Researcher: The target is Cupin from Sulfurifustis variabilis, possibly a single domain of it, with this sequence: MVSTFRISALLLSGLFSALALAEAQSQERAFALTPDDPALKWGSCPEFMPKGCEIAVLNGDPSQPNADIFFKVPGGSAISRHWHTSPERMVLVSGELGVTYDEQETAILKPGMYAYGPAKLPHKAYCAEGAPCVLFIAFESPVDAVPTESAAKSSQ

The starting minibinder is: QELTEEDLREREFFKRLAEEAKRKLEEGDREEALRIYELMKEAQRRYPRNGFYILFKIKAFENLRRAQ

Modelled complex:
Amino acid sequence: MVSTFRISALLLSGLFSALALAEAQSQERAFALTPDDPALKWGSCPEFMPKGCEIAVLNGDPSQPNADIFFKVPGGSAISRHWHTSPERMVLVSGELGVTYDEQETAILKPGMYAYGPAKLPHKAYCAEGAPCVLFIAFESPVDAVPTESAAKSSQ
Amino acid sequence: QELTEEDLREREFFKRLAEEAKRKLEEGDREEALRIYELMKEAQRRYPRNGFYILFKIKAFENLRRAQ
């Protein structure tokens, strides 16, 4: 009688192990990349952005919360006044970017500098002549940018 | 700054248009899917306040089309 209960316990333990392995099939994987990675899918920006503006999605779905992008403009680009429905958490990767939020002094971003942009606060920017400005941006809410003025030639 | 009621109506309209384009593509109605895709590209130029919202819907359709 005692030997039969020991065999049953071993079968139950084997079943738990198999279920645990089946649950370990998560799909998300870690990765790392740079702005010049050939796997990046760069696309053009809406017309109110400067000529040569490009965006690459790094992580997430930009129509959903918690997407990450690279934003790139040529040196000498003026980024017209706009706002986002989301806050922006940013690091400048390359170039030199002057950013002016409404009623605030211009902040000069250099590579490695962090910037925080509150939701719905209008701002403009200028990428200094020379190297392109590449900005890492993490969005909390779905990615958008809303111009505050009629689109004009922003290549100036 | 806030999205206007018009901005929100445009986003809802374009969301439905992108869903219809996807549905036509999945049904094999390539001609209608491409017609809707051209409407989405025209909408991006006409509605600059929603230009980024529309851009990401266009990109989603382009990726889906490549997978077909």

Modeller: Every structure and outcome we discuss is a computed prediction, not a measurement.

Researcher: What happens with E2D/L3E in the binder?

Modeller: It is a much poorer predicted binder, so the parent sequence stays. In the parent, binder E2 forms a salt bridge with target K120, and binder L3 rests against target W83 and T85. The variant cannot be placed reliably. Putting a charge where leucine met an aromatic ring may be costly, but the two edits are not separated here.

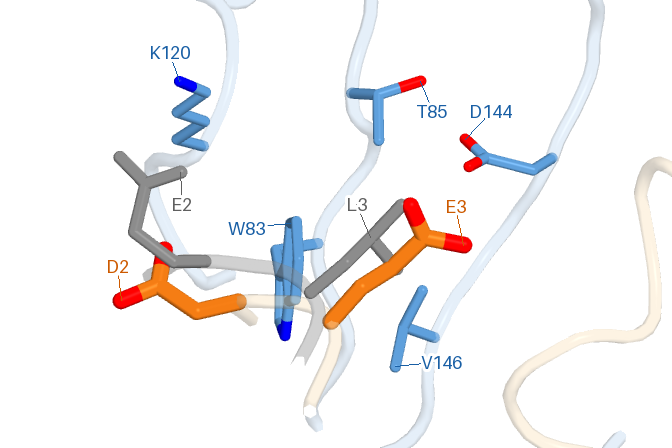
L3E and E2D near target W83, T85 and K120, overlaid on the parent pose, with old side chains gray, new ones orange and target residues blue. Dashes in these pictures mark polar contacts in a single prediction; a bond that most other predictions lack is treated as absent in the text.

Researcher: And E2D/L55M?

Modeller: That is predicted to be neutral and is not kept. Binder D2 retains the salt bridge to target K120, which suggests L3E was the larger problem before. On the binder's third helix, M55 lies against target P46, which L55 only grazed, but the pair brings no net gain.

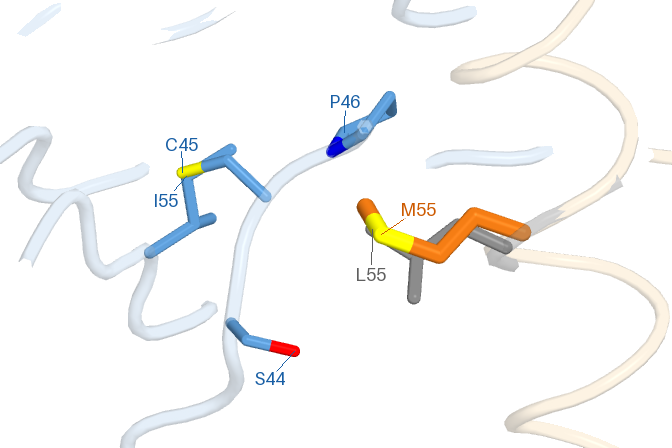
L55M with target S44, C45, P46 and I55.

Researcher: What does F52Y do?

Modeller: It is computed to be unfavorable, and is dropped. Binder F52, on the third helix, sits among target P46, F48, M49, I55, D144 and A145. Tyrosine keeps most of these neighbors but loses F48. Its hydroxyl probably suits this largely nonpolar pocket poorly.

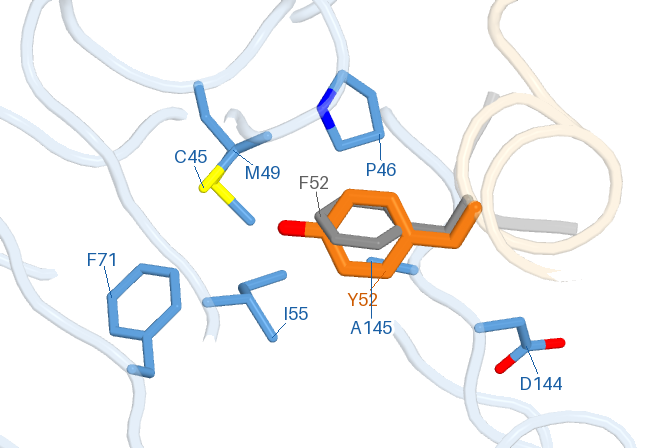
F52Y with target P46, M49, I55, D144 and A145.

Researcher: How about K59M, further along that helix?

Modeller: K59M is a much better predicted binder and becomes the parent sequence. The lysine hardly reached target G43, whereas methionine settles against it. Binder F52 also picks up target C45, and binder Q1 picks up target K120. An uncharged, flexible side chain is probably easier to bury here than lysine, which pays a price for leaving water.

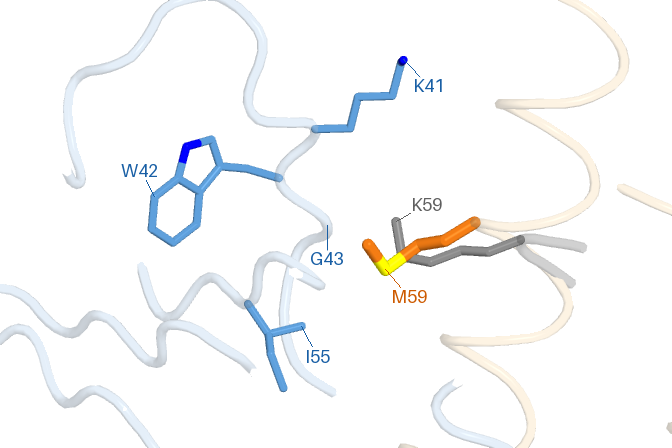
K59M with target K41, W42, G43 and I55.

Researcher: What comes of R45K/F52M on that parent?

Modeller: The pair is expected to hurt, so the parent stands. Binder R45, on the second helix, lay against target E47, and lysine scarcely reaches it. Binder M52 keeps target P46, I55 and A145 and adds V143 and D144, but gives up C45, F48 and M49. Either edit could be responsible.

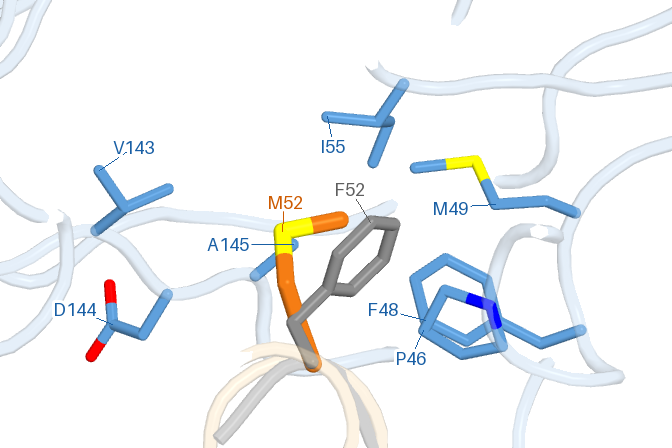
F52M with target P46, F48, M49, I55, V143, D144 and A145.

Researcher: Take L3F/K57A.

Modeller: That variant is far less likely to bind, by the model, and is discarded. It has no dependable placement on the target. Binder K57 only brushed target S63, while binder L3 was seated against target W83 and T85. A rigid ring may fit that seat poorly, although K57A could also contribute.

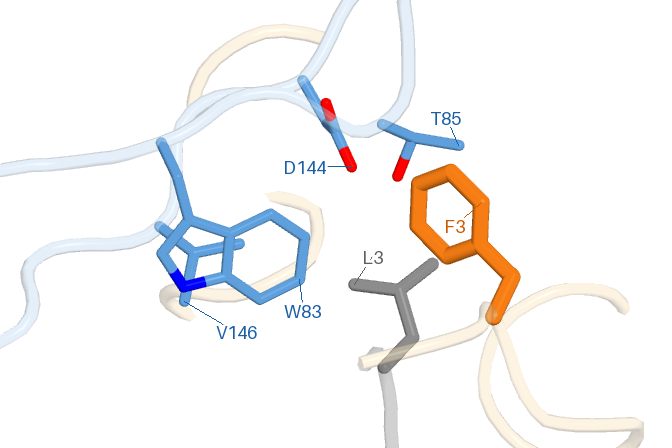
L3F with target W83, T85, D144 and V146.

Researcher: And L3F/P48V?

Modeller: It is predicted to be strongly deleterious, again with no trustworthy complex, and the parent stays. Binder P48 makes only glancing contact with target F48 and P147, though proline may shape its loop. The shared L3F is the natural suspect in both steps, but it is never tried alone.

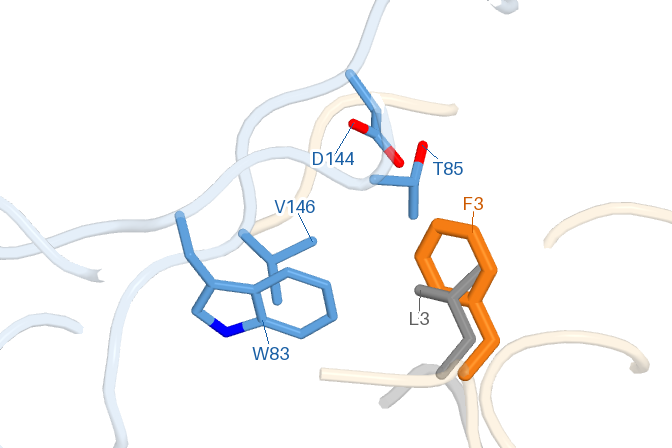
L3F overlaid on the parent pose, near target W83, T85, D144 and V146.

Researcher: What about R11Y/R45D?

Modeller: This is a much poorer predicted binder and is set aside. Binder R11, on the first helix, forms a salt bridge with target D144 that tyrosine cannot make. R45D puts a negative charge where the binder met target E47. Both changes plausibly spoil the charge pairing, though the variant's pose is too uncertain to show it.

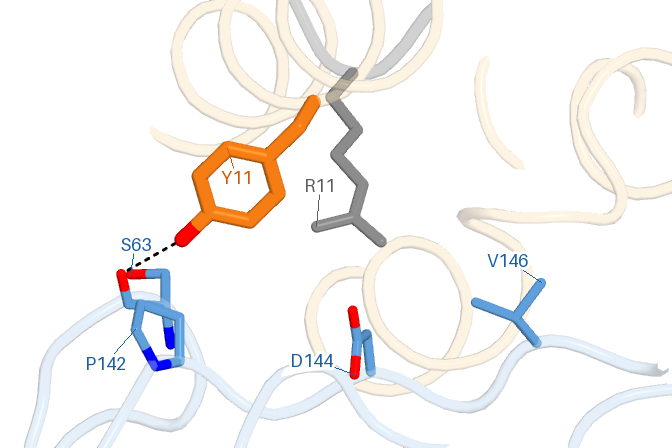
R11Y with target S63, P142, D144 and V146.

Researcher: How does E2L/Q44L fare?

Modeller: It is computed to be highly unfavorable, so neither edit is kept. No clear binding arrangement emerges. Leucine cannot replace the salt bridge from binder E2 to target K120, which aspartate preserved. Binder Q44 only skimmed target S44 and P46, so the lost charge is a reasonable, unproven explanation.

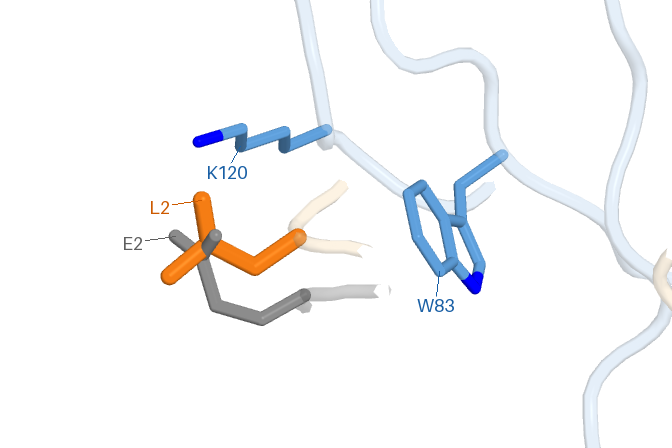
E2L overlaid on the parent pose, beside target W83 and K120.

Researcher: And R11N/F52Y?

Modeller: That is expected to hurt badly, and the parent is unchanged. The model cannot settle on a complex. F52Y was already unfavorable alone, and neutral asparagine removes the salt bridge from binder position 11 to target D144, which may add to the damage.

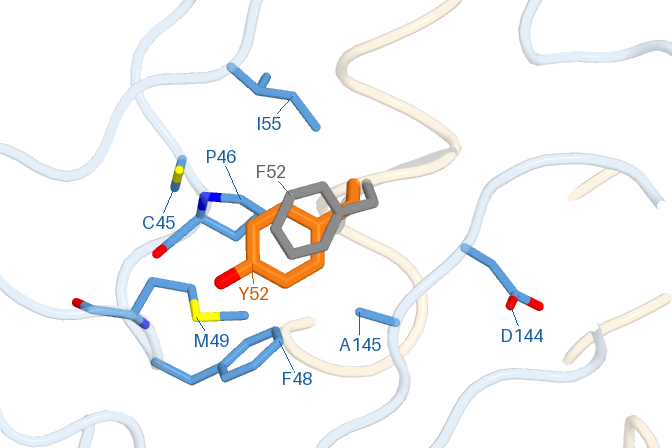
F52Y overlaid on the parent pose, among target C45, P46, F48, M49 and I55.

Researcher: What does F56A/A60S give?

Modeller: It is predicted to be beneficial, and both edits enter the parent sequence. Binder F56 touched target I55, V57, P62 and V143, and alanine keeps only P62. However, binder S60 hydrogen bonds to target D61 and S63, where A60 had no lasting contact. Binder L55 and M59 now meet target I55, with M59 leaving target G43, and binder K57 meets target S63. Removing the ring may let the third helix settle differently, but the gain belongs to the pair.

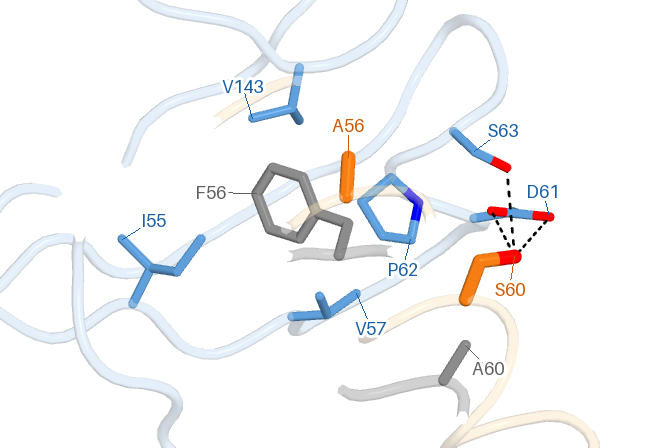
F56A and A60S with target I55, V57, D61, P62, S63 and V143.

Researcher: What about G51A/N63Q on top of that?

Modeller: The variant is more likely to bind, by the model, and takes over as the parent sequence. Binder A51 rests on target P46, which glycine hardly touched, and alanine generally favors a helix. Binder N63 just grazed target V57, whereas the longer glutamine hydrogen bonds to the backbone of target G60. Binder L55 shifts from target I55 to P46, binder M59 gains target P62, and binder F52 loses target C45. Either edit, or both, may supply the benefit.

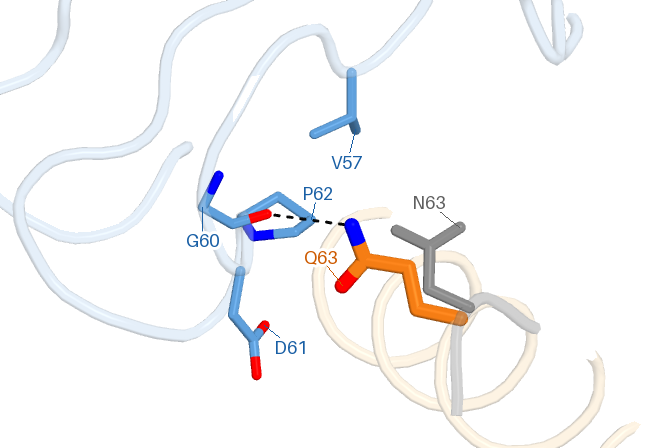
N63Q with target V57, G60, D61 and P62.

Researcher: What happens with F52V?

Modeller: It is computed to be neutral, so the parent keeps phenylalanine. Binder V52 holds on to target P46, F48, D144 and A145 while losing M49 and I55. An aromatic ring is apparently not essential in this parent. Valine keeps target F48, which tyrosine and methionine lost, though that alone may not explain the difference.

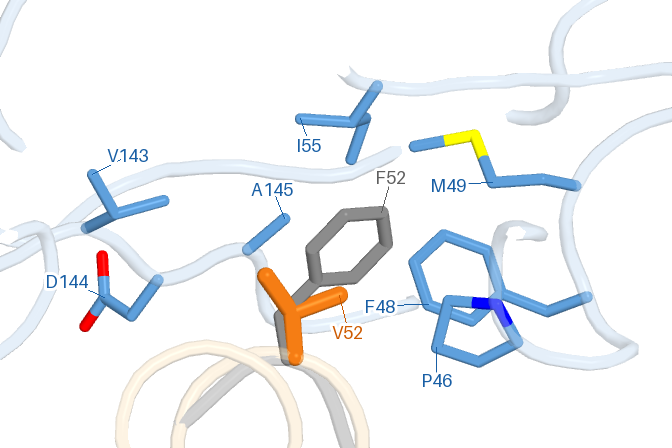
F52V with target P46, F48, M49, I55, D144 and A145.

Researcher: And A56L?

Modeller: It is predicted to be strongly deleterious, and alanine stays. Binder L56 adds target I55 and V143 to the existing contact with P62, but binder M59 loses target V57 and P62. Bulk here probably keeps the helix from its preferred seating. That agrees with the earlier gain when F56 was trimmed, and shows that a side chain can touch more while the design fares worse.

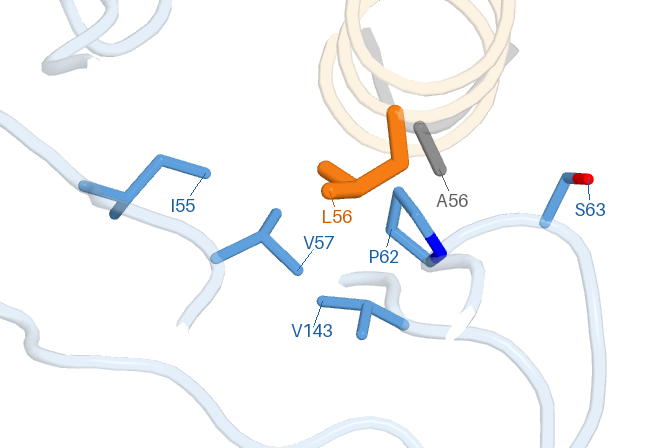
A56L with target I55, V57, P62, S63 and V143.

Researcher: How about A51L?

Modeller: It is a poorer predicted binder and is not adopted. Binder L51 meets target P46 just as alanine did, with no new partner. The contacts do not explain the decline, though space beside the proline may be limited.

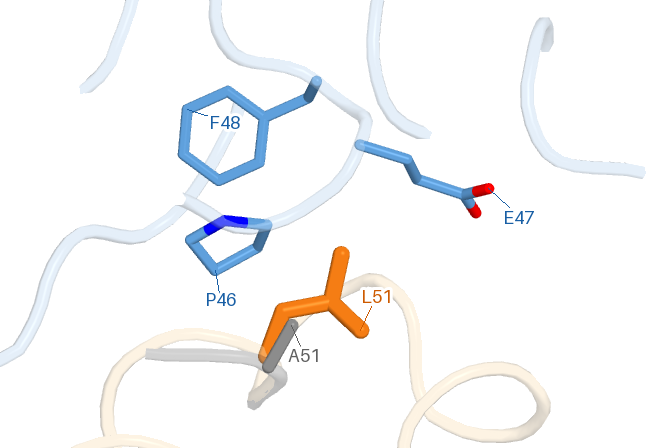
A51L with target P46, E47 and F48.

Researcher: What is the result of F52W/Q63F?

Modeller: The pair is computed to be unfavorable, leaving the parent in place. Binder W52 keeps the phenylalanine's partners and also reaches target C45 and F71. Binder F63 loses the hydrogen bond to target G60 and finds no stable contact, and the salt bridge from binder K22 to target D61 disappears. These polar losses may outweigh the extra packing, or tryptophan may itself be too large.

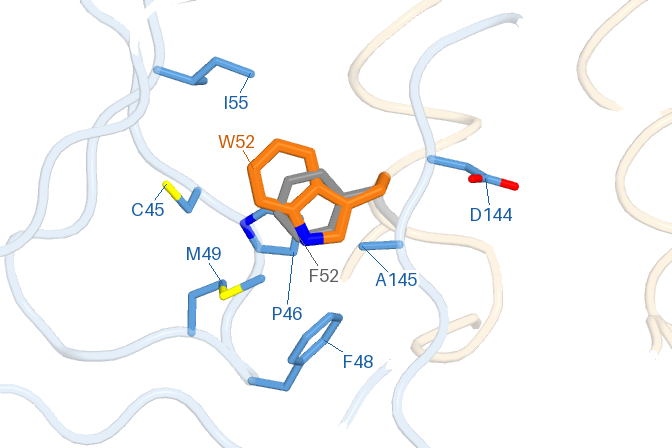
F52W with target C45, P46, F48, M49, I55, D144 and A145.

Researcher: And E2D/Y53R?

Modeller: It is predicted to be neutral and is not carried forward. Binder D2 again preserves the salt bridge to target K120. Binder Y53 had only slight contact with target V143 and D144, while arginine hydrogen bonds to the V143 backbone and forms a salt bridge with D144. The contacts do not show why this brings no gain, though exposed polar groups often just trade water for a new partner.

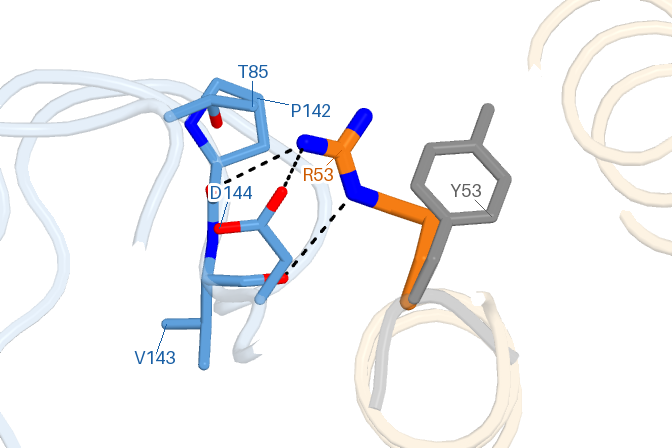
Y53R with target T85, P142, V143 and D144.

Researcher: What does P48E do?

Modeller: It is expected neither to help nor to hurt, so proline stays. Binder P48 lightly brushed target F48, P147, S155 and Q156. Glutamate lies against target F48 and S150 and hydrogen bonds to the backbone of target A151. These new contacts are near the target's C-terminus, which may be too mobile to offer much.

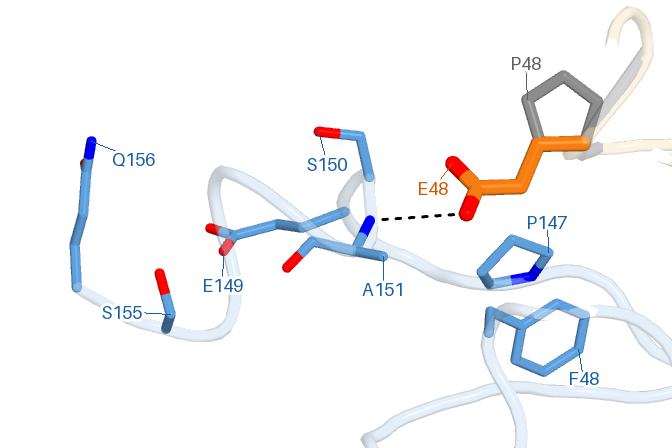
P48E with target F48, P147, S150, A151, S155 and Q156.

Researcher: Which design comes out best overall?

Modeller: The one carrying G51A/F56A/K59M/A60S/N63Q, a much better predicted binder than the start, with a confidently modelled interface: QELTEEDLREREFFKRLAEEAKRKLEEGDREEALRIYELMKEAQRRYPRNAFYILAKIMSFEQLRRAQ

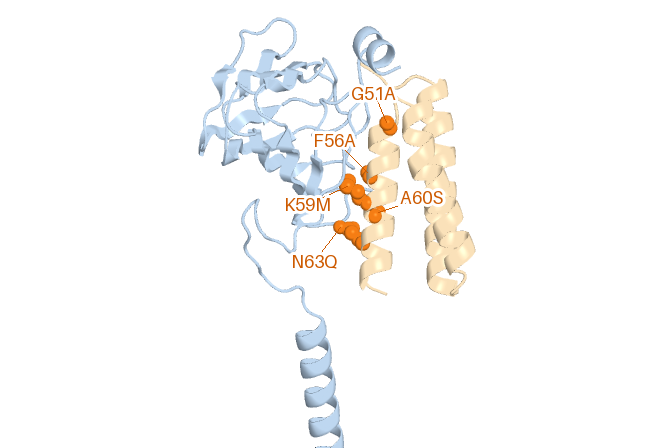
The final complex, with the target pale blue, the binder pale orange and side chains that differ from the start as orange spheres.

Researcher: So what does this target want from a binder?

Modeller: The predictions favor a third helix that fits closely along the target, mixing nonpolar and hydrogen-bonding side chains. Binder position 52 suits phenylalanine or valine in the pocket around target P46, F48 and A145. Position 59 suits methionine, which ends up against target I55, V57 and P62 and is the clearest gain from a single edit. Positions 51 and 56 suit alanine, beside target P46 and P62. Serine at 60 and glutamine at 63 bond to the target loop from G60 to S63, though each arrived with a partner edit.

Around that helix, the predictions favor keeping binder L3 against target W83 and T85, an acid at binder position 2 for target K120, and binder R11, K22 and R45 opposite target D144, D61 and E47. The support here comes from contacts and paired edits, so individual contributions are uncertain.

They disfavor leucine at 51 and especially at 56, tyrosine at 52, and variants that replace L3 or remove those charge pairs. Extra contacts from positions 48 and 53 bring no predicted gain, so fit appears to matter more than how much of the target a side chain touches.